Designing an antibody Fv against the ribonuclease P protein component of Helicobacter enhydrae

Our target, the ribonuclease P protein component, has this sequence: MVTLKSKAEFDFVYKYGFRQHCKILSLYTIDIPHFKTENKVFTYKERKALSLFSAVREDYLIGLSVSKKNGNAPQRNKIKRRLRAFCRNHQKDLQSHILLFVARDGILDCTYSALEEEIWKMLNKRRKSV

We start from this antibody Fv: VH: QVQLQESGGGLVNLGGSMTLSCVASGFRFRFYQMSWVRQTPEKTLELVAAIERDGSKTYYPDTLKGRVTISRDNAKKTLYLQMSSLNFEDTALYYCARTHILPGALAYWGQGTTVTVSS VL: DIELTQSPPSLPVSLGDQVSISCRSSQSLQLSPDDYGLHWYLQKPGQSPKLVIYKASSRVSGVPDRFSGSGSGTDFTLKISRVAAEDLGLYFCSQSYRNPPTFGSGTKLEIK

In silico complex, binder last:
Amino acid sequence: MVTLKSKAEFDFVYKYGFRQHCKILSLYTIDIPHFKTENKVFTYKERKALSLFSAVREDYLIGLSVSKKNGNAPQRNKIKRRLRAFCRNHQKDLQSHILLFVARDGILDCTYSALEEEIWKMLNKRRKSV
Amino acid sequence: QVQLQESGGGLVNLGGSMTLSCVASGFRFRFYQMSWVRQTPEKTLELVAAIERDGSKTYYPDTLKGRVTISRDNAKKTLYLQMSSLNFEDTALYYCARTHILPGALAYWGQGTTVTVSS
Amino acid sequence: DIELTQSPPSLPVSLGDQVSISCRSSQSLQLSPDDYGLHWYLQKPGQSPKLVIYKASSRVSGVPDRFSGSGSGTDFTLKISRVAAEDLGLYFCSQSYRNPPTFGSGTKLEIK
């Protein structure tokens, strides 16, 4: 698991990621091998972020956006631990993906199992068979 | 690590029945669609059956409908295949396979269990 | 059920060659724009199949960039530039567009 570190990396994912929402969470995803770069002009900062993303092998990138309005420090750390646990539990399936989790109101009131179900639904939504 | 261990293969008489099992470990079994895929002696791959994560829907190729049943026990992390009215074309190596977190692509496969149909 | 026709059935090669494997579907595999329910597997001798390409063109992590997938609708191609010894084996395409999933007939990549 590799972590998004810079504002430029977060901004890239916010701008170019596929955005999904549920009541407790927003999720931005980039499927790096499927990400189209043709006919796009990137800024210097965006090119740096993209070159880092292209180096992901057998790994995934995760960003966690948990603000003070989501809770006090222990509560925010609990949210982060749960999101990291989801990623570790599914890590082989997340390879070559960027996932940015943005906590929303109500995330503290759910069980880990409920959180896991909501994330799974968002990841599975685009891949349904006919 | 993801592990899928098939068992229950062996020699079976023409027209007979058998049940294959696949025990899963190293992942959240209840989240994943599962499949049985067989490889014939000619090395072709054929979907035998697929099952949704909660068992609510099952899928079979037209040629096998009525003779095979896929089921799962999420508490035991075990996948099953029941086959009946076995014929010579059922002789194959039977794999248990798990989808990626995205349905459809089979990212993880067991080592397989061999079924041999004889007269 | 959707039929997948693979060609050629056998591809004898020298190391370093560029090769292409074709997979043709009996119907369109398009799920959405630029999103196809077609995948490629490699089975090395004595091993279980492994996913190499998903959604027609997306490489699985750890797969070298000499592997590329392309195509749309009903016609798909797996290309390998500079074939290495580790690339030898049996290649299958598969569709997840419609249940039940189905597989192509296979292409054996082997040394001349």

Numbering runs sequentially along each chain. Binder residues are labelled heavy or light, and all others belong to the target. Nothing here is measured in a lab: the structures are predicted, and every outcome is computed from them.

The site is largely helical. Heavy R28, R30 and R53 form salt bridges with the target's acidic E116 and E117 patch, and heavy R98 pairs with D93. Heavy F31 and I101 lie against H90 and W120, while the light chain meets D31, H34 and K36. We compare each trial with the baseline, the best design so far.

1. We begin with heavy Q33->M and heavy I101->V, and predicted binding is much weaker. Heavy Q33 has no consistent contact, but heavy I101 rests against H90, D93, W120 and L123. Valine may fill that space less well, though the variant cannot be placed reliably and the two substitutions are not separated. We keep neither.

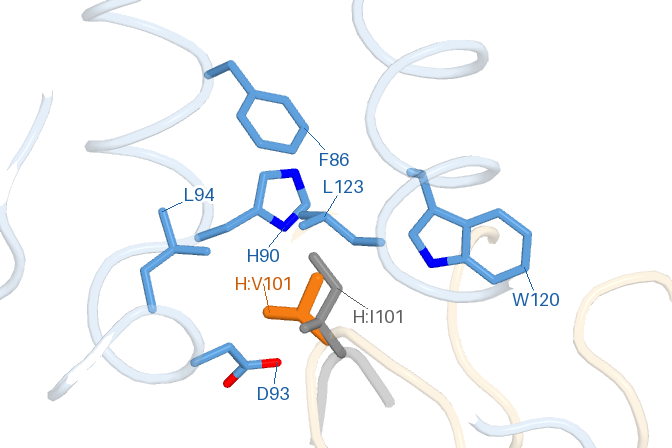
Heavy I101->V is overlaid on the earlier pose near H90, D93, W120 and L123, with the old side chain gray, the new one orange and target residues blue. In every panel, a dashed line is a polar contact in that particular model; the text goes by what most predictions agree on, which may be fewer bonds.

2. Heavy H100->N, on its own, ranks worse. The histidine lies against D93 and hydrogen bonds to its backbone. The variant's placement is too uncertain to tell us what asparagine does, and the baseline stands.

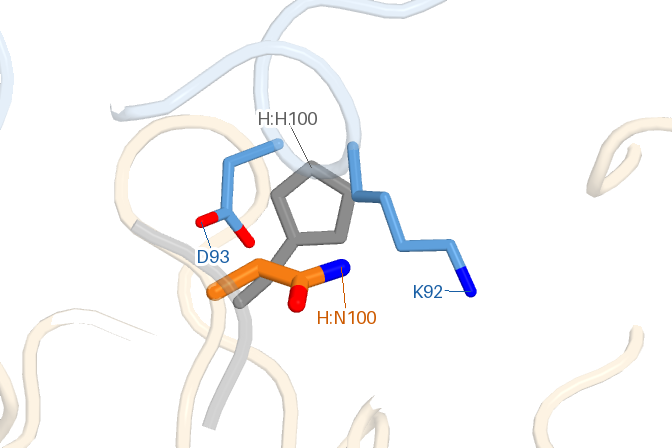
Heavy H100->N is shown beside target K92 and D93.

3. With heavy Y32->H and heavy P103->L, the modelled interface improves greatly. The histidine gives up tyrosine's hydrogen bonds to H90 and D93, and the leucine only grazes D31, H97 and R127, so the local contacts do not explain the gain. Elsewhere, heavy V2 and Y108 now reach K92, which may reflect a shift in how the binder sits. Both substitutions enter the baseline.

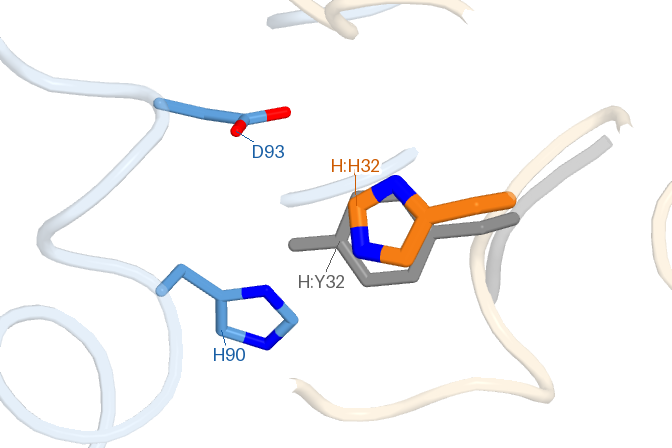
Heavy Y32->H is shown with target H90 and D93.

4. Next comes light S58->A, and predicted binding is stronger. Alanine loses the hydrogen bond to H34 but stays against P33 and H34, suggesting that a small side chain suffices here. Light D35 also gains contact with H34, and the heavy I101 backbone bonds to R127. We carry the alanine forward.

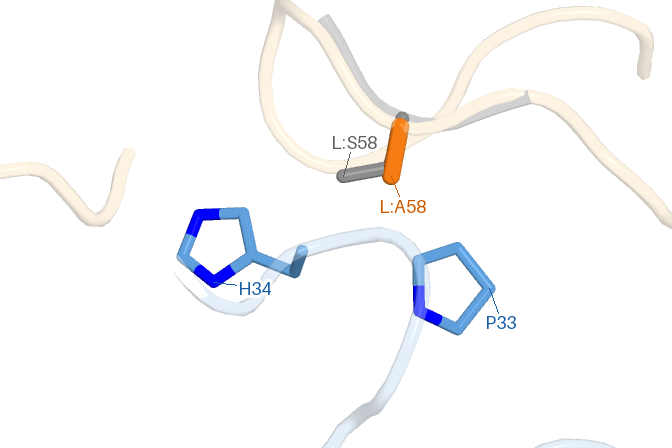
Light S58->A appears next to target P33 and H34.

5. Heavy Q33->M, now alone, leaves the ranking about the same. Glutamine only brushes R127, and methionine finds no lasting contact, so we keep the baseline. This points toward the valine as the problem in trial 1, although the background has since changed.

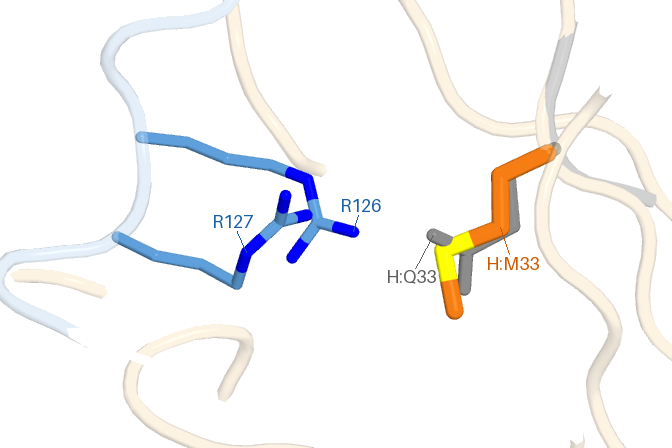
Heavy Q33->M is drawn with target R126 and R127.

6. For heavy L102->Y with heavy Y108->Q, the predicted effect is neutral. The new tyrosine keeps leucine's contacts with H97 and L123, loses L94 and adds a hydrogen bond to H97. The glutamine drops the bonds to K92 and D93. Gains and losses may offset each other, and neither substitution stays.

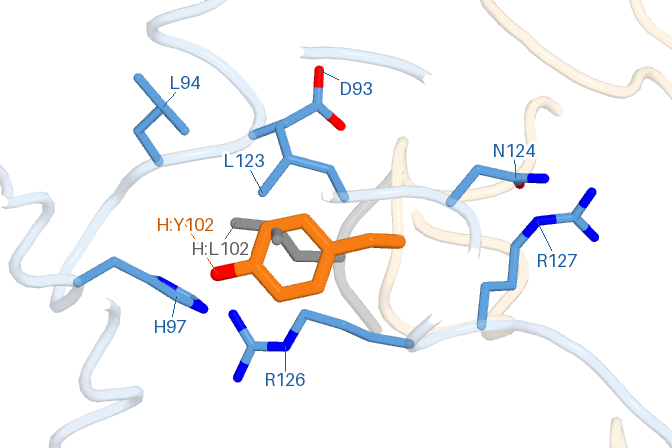
Heavy L102->Y is shown among target L94, H97 and L123.

7. The variant with heavy T99->E and heavy H100->N is predicted to bind more tightly. Where threonine hardly reaches the target, glutamate forms salt bridges with R127 and K128 in its basic tail. The asparagine bonds to the D93 backbone, and the light chain gains bonds to R126, K128 and S129. Charge pairing is a plausible reason, since asparagine alone ranks worse in trial 2, but glutamate is not tested alone. Both join the baseline.

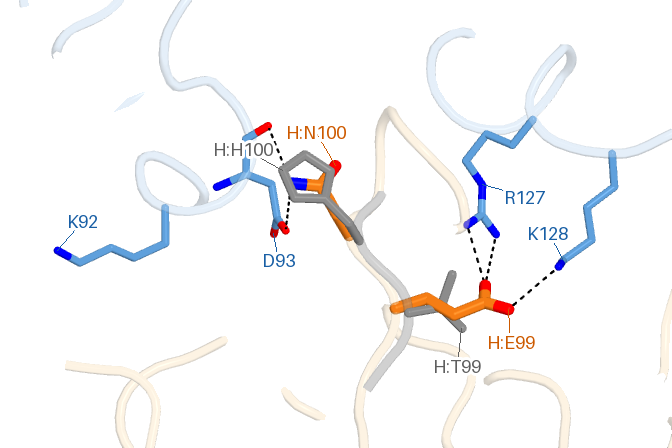
Heavy T99->E and H100->N appear with target K92, D93, R127 and K128.

8. With heavy N100->V and heavy L102->S, the modelled interface deteriorates sharply. Valine still touches D93, but its side chain cannot hydrogen bond. Serine does bond to the D93 backbone, yet gives up leucine's contacts with L94 and L123. Either the lost polar group or the lost hydrophobic bulk could be responsible, and we drop both substitutions.

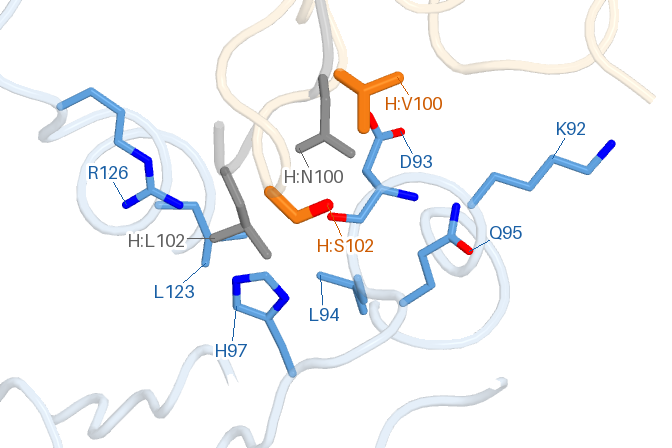
Heavy N100->V and L102->S are drawn with target D93, L94, H97 and L123.

9. Heavy N100->R with light R98->K ranks about level. The new arginine stays against D93 and bonds to the Q95 backbone instead. The lysine trades a hydrogen bond to S129 for contact with K128. Several bonds to the tail disappear while contacts with R126 appear, perhaps in compensation. The baseline holds.

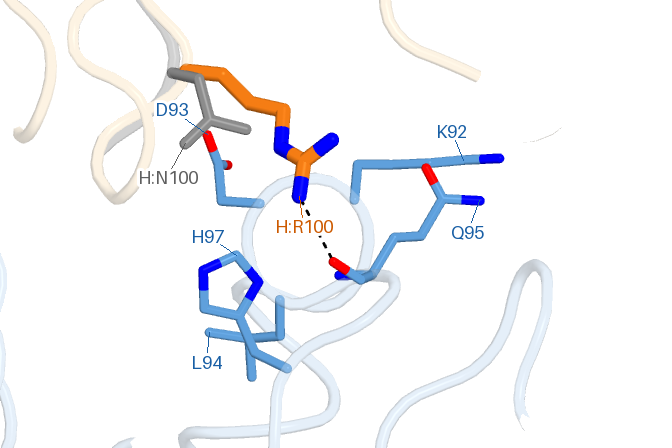
Heavy N100->R is shown near target K92, D93 and Q95.

10. Heavy H32->Y and light A58->S restore two starting residues, and predicted binding is essentially unchanged. Hydrogen bonds to H90 and H34 return, while heavy R30 and F31 lose contact with E117. The earlier gains therefore do not appear to need this histidine and alanine pair in the present background, though both remain in the baseline.

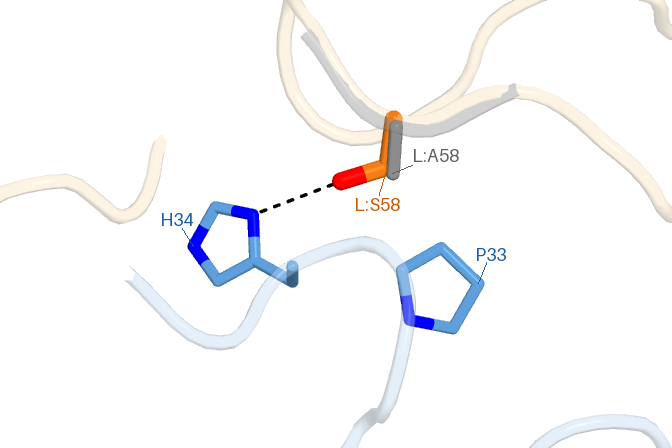
Light A58->S is drawn beside target P33 and H34.

11. Heavy L103->M with light N99->R has no appreciable predicted effect. Methionine, like leucine, only skims the target. The arginine gives up asparagine's contact with K128 and sits near the like-charged R127. New hydrogen bonds to the backbones of K92 and V130 may balance that. We adopt neither.

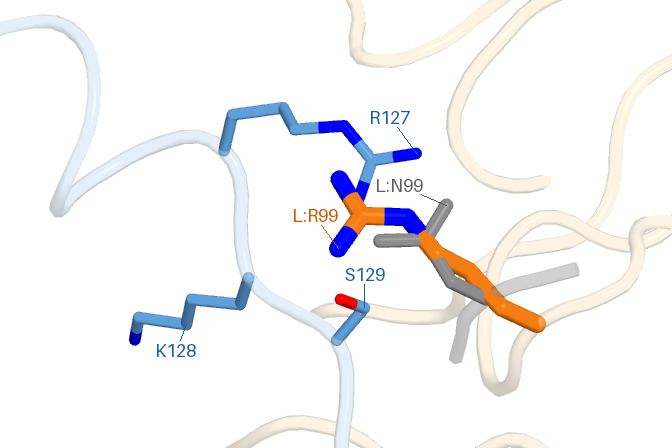
Light N99->R appears with target R127, K128 and S129.

12. After heavy R53->Y, the design ranks much as before. Arginine's salt bridge to E117 and contact with W120 give way to tyrosine against N124, and neighbouring contacts rearrange. That salt bridge seems replaceable, but the baseline keeps its arginine.

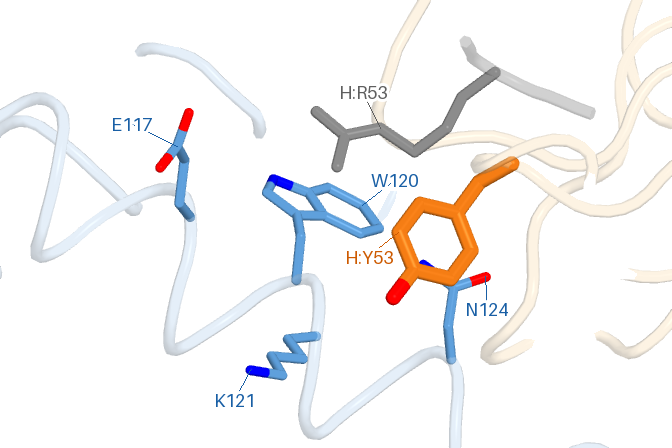
Heavy R53->Y is shown with target E117, W120 and N124.

13. For heavy R28->H with light L31->M, the predicted effect is negative. Histidine bonds to the N89 backbone but loses the salt bridge to E116. Methionine touches only K128, where leucine spans R127 to S129. Heavy E99 also loses K128, and heavy I101 loses D93. We cannot divide the cost between the substitutions, and both are discarded.

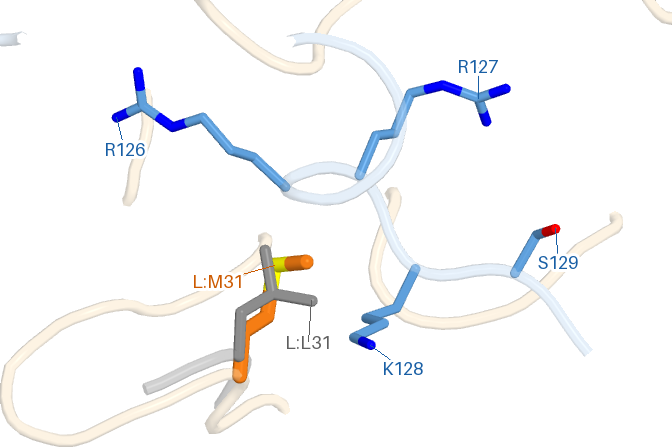
Light L31->M is drawn along target R126 to S129.

14. Heavy R98->K and light D35->E leave predicted binding about where it is. Each keeps its charge and its salt bridge, to D93 and R126 respectively, suggesting that charge matters more than exact shape here. The baseline is unchanged.

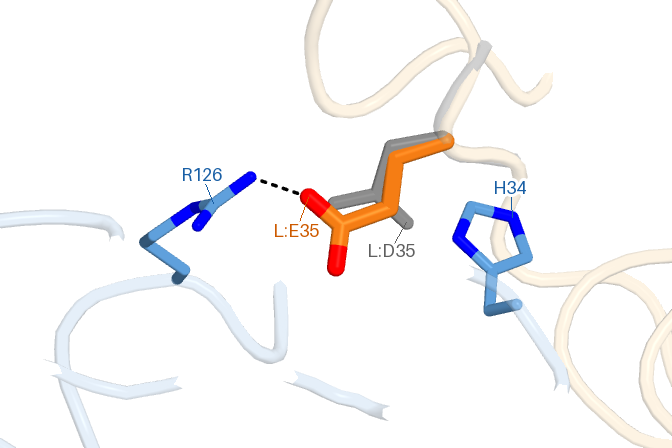
Light D35->E appears with target H34 and R126.

15. With light S96->D and light Y97->H, the design is predicted to bind more weakly. Aspartate touches K128 but lacks the earlier backbone hydrogen bond, and histidine loses tyrosine's backbone bonds and close contact with S129. The tail may need a matching backbone path as well as opposite charge. Neither substitution is kept.

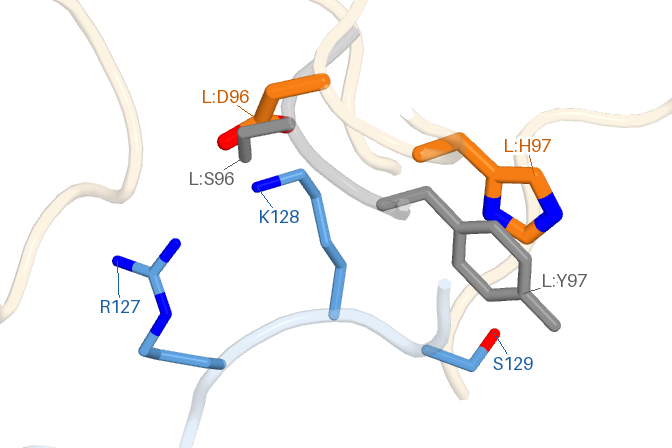
Light S96->D and Y97->H are shown with target R127, K128 and S129.

16. Heavy N100->R with light L31->Y ranks about the same. Arginine bonds to the backbones of K92, D93 and Q95, whereas tyrosine leaves R127 to S129 and only brushes R126. Heavy E99 and I101 lose the same contacts as in trial 13, so those losses need not lower the ranking, perhaps because the arginine compensates here. We keep the baseline.

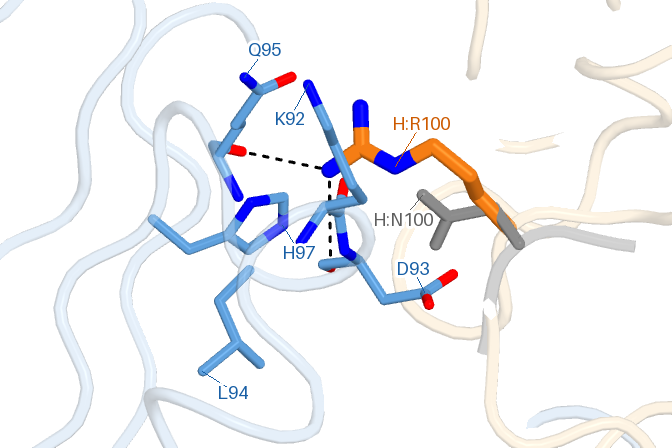
Heavy N100->R is drawn with target K92, D93 and Q95.

The overall best is the design from trial 7, which ranks far better than the start and has a confidently predicted interface. It carries heavy Y32->H, T99->E, H100->N and P103->L, together with light S58->A.

Its sequence is: VH: QVQLQESGGGLVNLGGSMTLSCVASGFRFRFHQMSWVRQTPEKTLELVAAIERDGSKTYYPDTLKGRVTISRDNAKKTLYLQMSSLNFEDTALYYCARENILLGALAYWGQGTTVTVSS VL: DIELTQSPPSLPVSLGDQVSISCRSSQSLQLSPDDYGLHWYLQKPGQSPKLVIYKASARVSGVPDRFSGSGSGTDFTLKISRVAAEDLGLYFCSQSYRNPPTFGSGTKLEIK

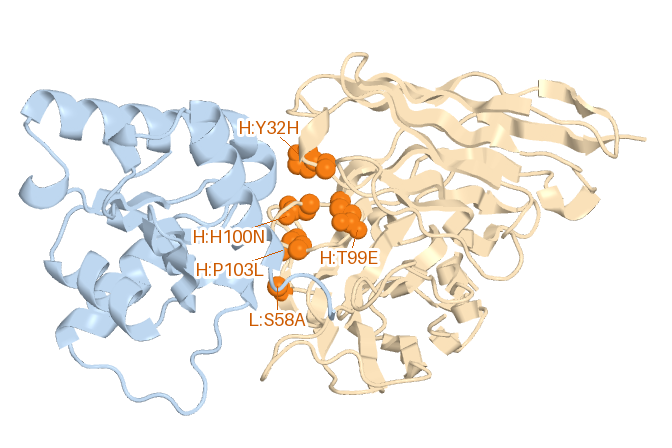
The whole final complex shows the target in pale blue, the binder in pale orange and the side chains that differ from the start as orange spheres.

So what does this target want? At the centre, the predictions favor substantial hydrophobic side chains: heavy F31 against H90 and W120, heavy I101 against W120 and L123, and leucine or perhaps tyrosine at heavy 102. Beside them, heavy 100 suits a side chain that can donate hydrogen bonds to the backbone around D93, although the merit of asparagine seems to depend on its neighbours.

Around that centre, they favor complementary charges. Basic residues at heavy 28, 30 and 98 face E116, E117 and D93, while acidic ones at heavy 99 and light 35 face R126 to K128. Light S96 and Y97 hold the tail through backbone bonds, and a small residue at light 58 fits against P33 and H34. Heavy 33 and 53 tolerate the single substitutions tried. Leucine at heavy 103 arrives with the largest gain, though its own share is unresolved.

The changes to avoid come mostly from paired substitutions, so each is an inference. The predictions disfavor shrinking heavy 101 or 102, making heavy 100 nonpolar, replacing heavy R28 and light L31 together, and disturbing the light chain's backbone bonds to the tail.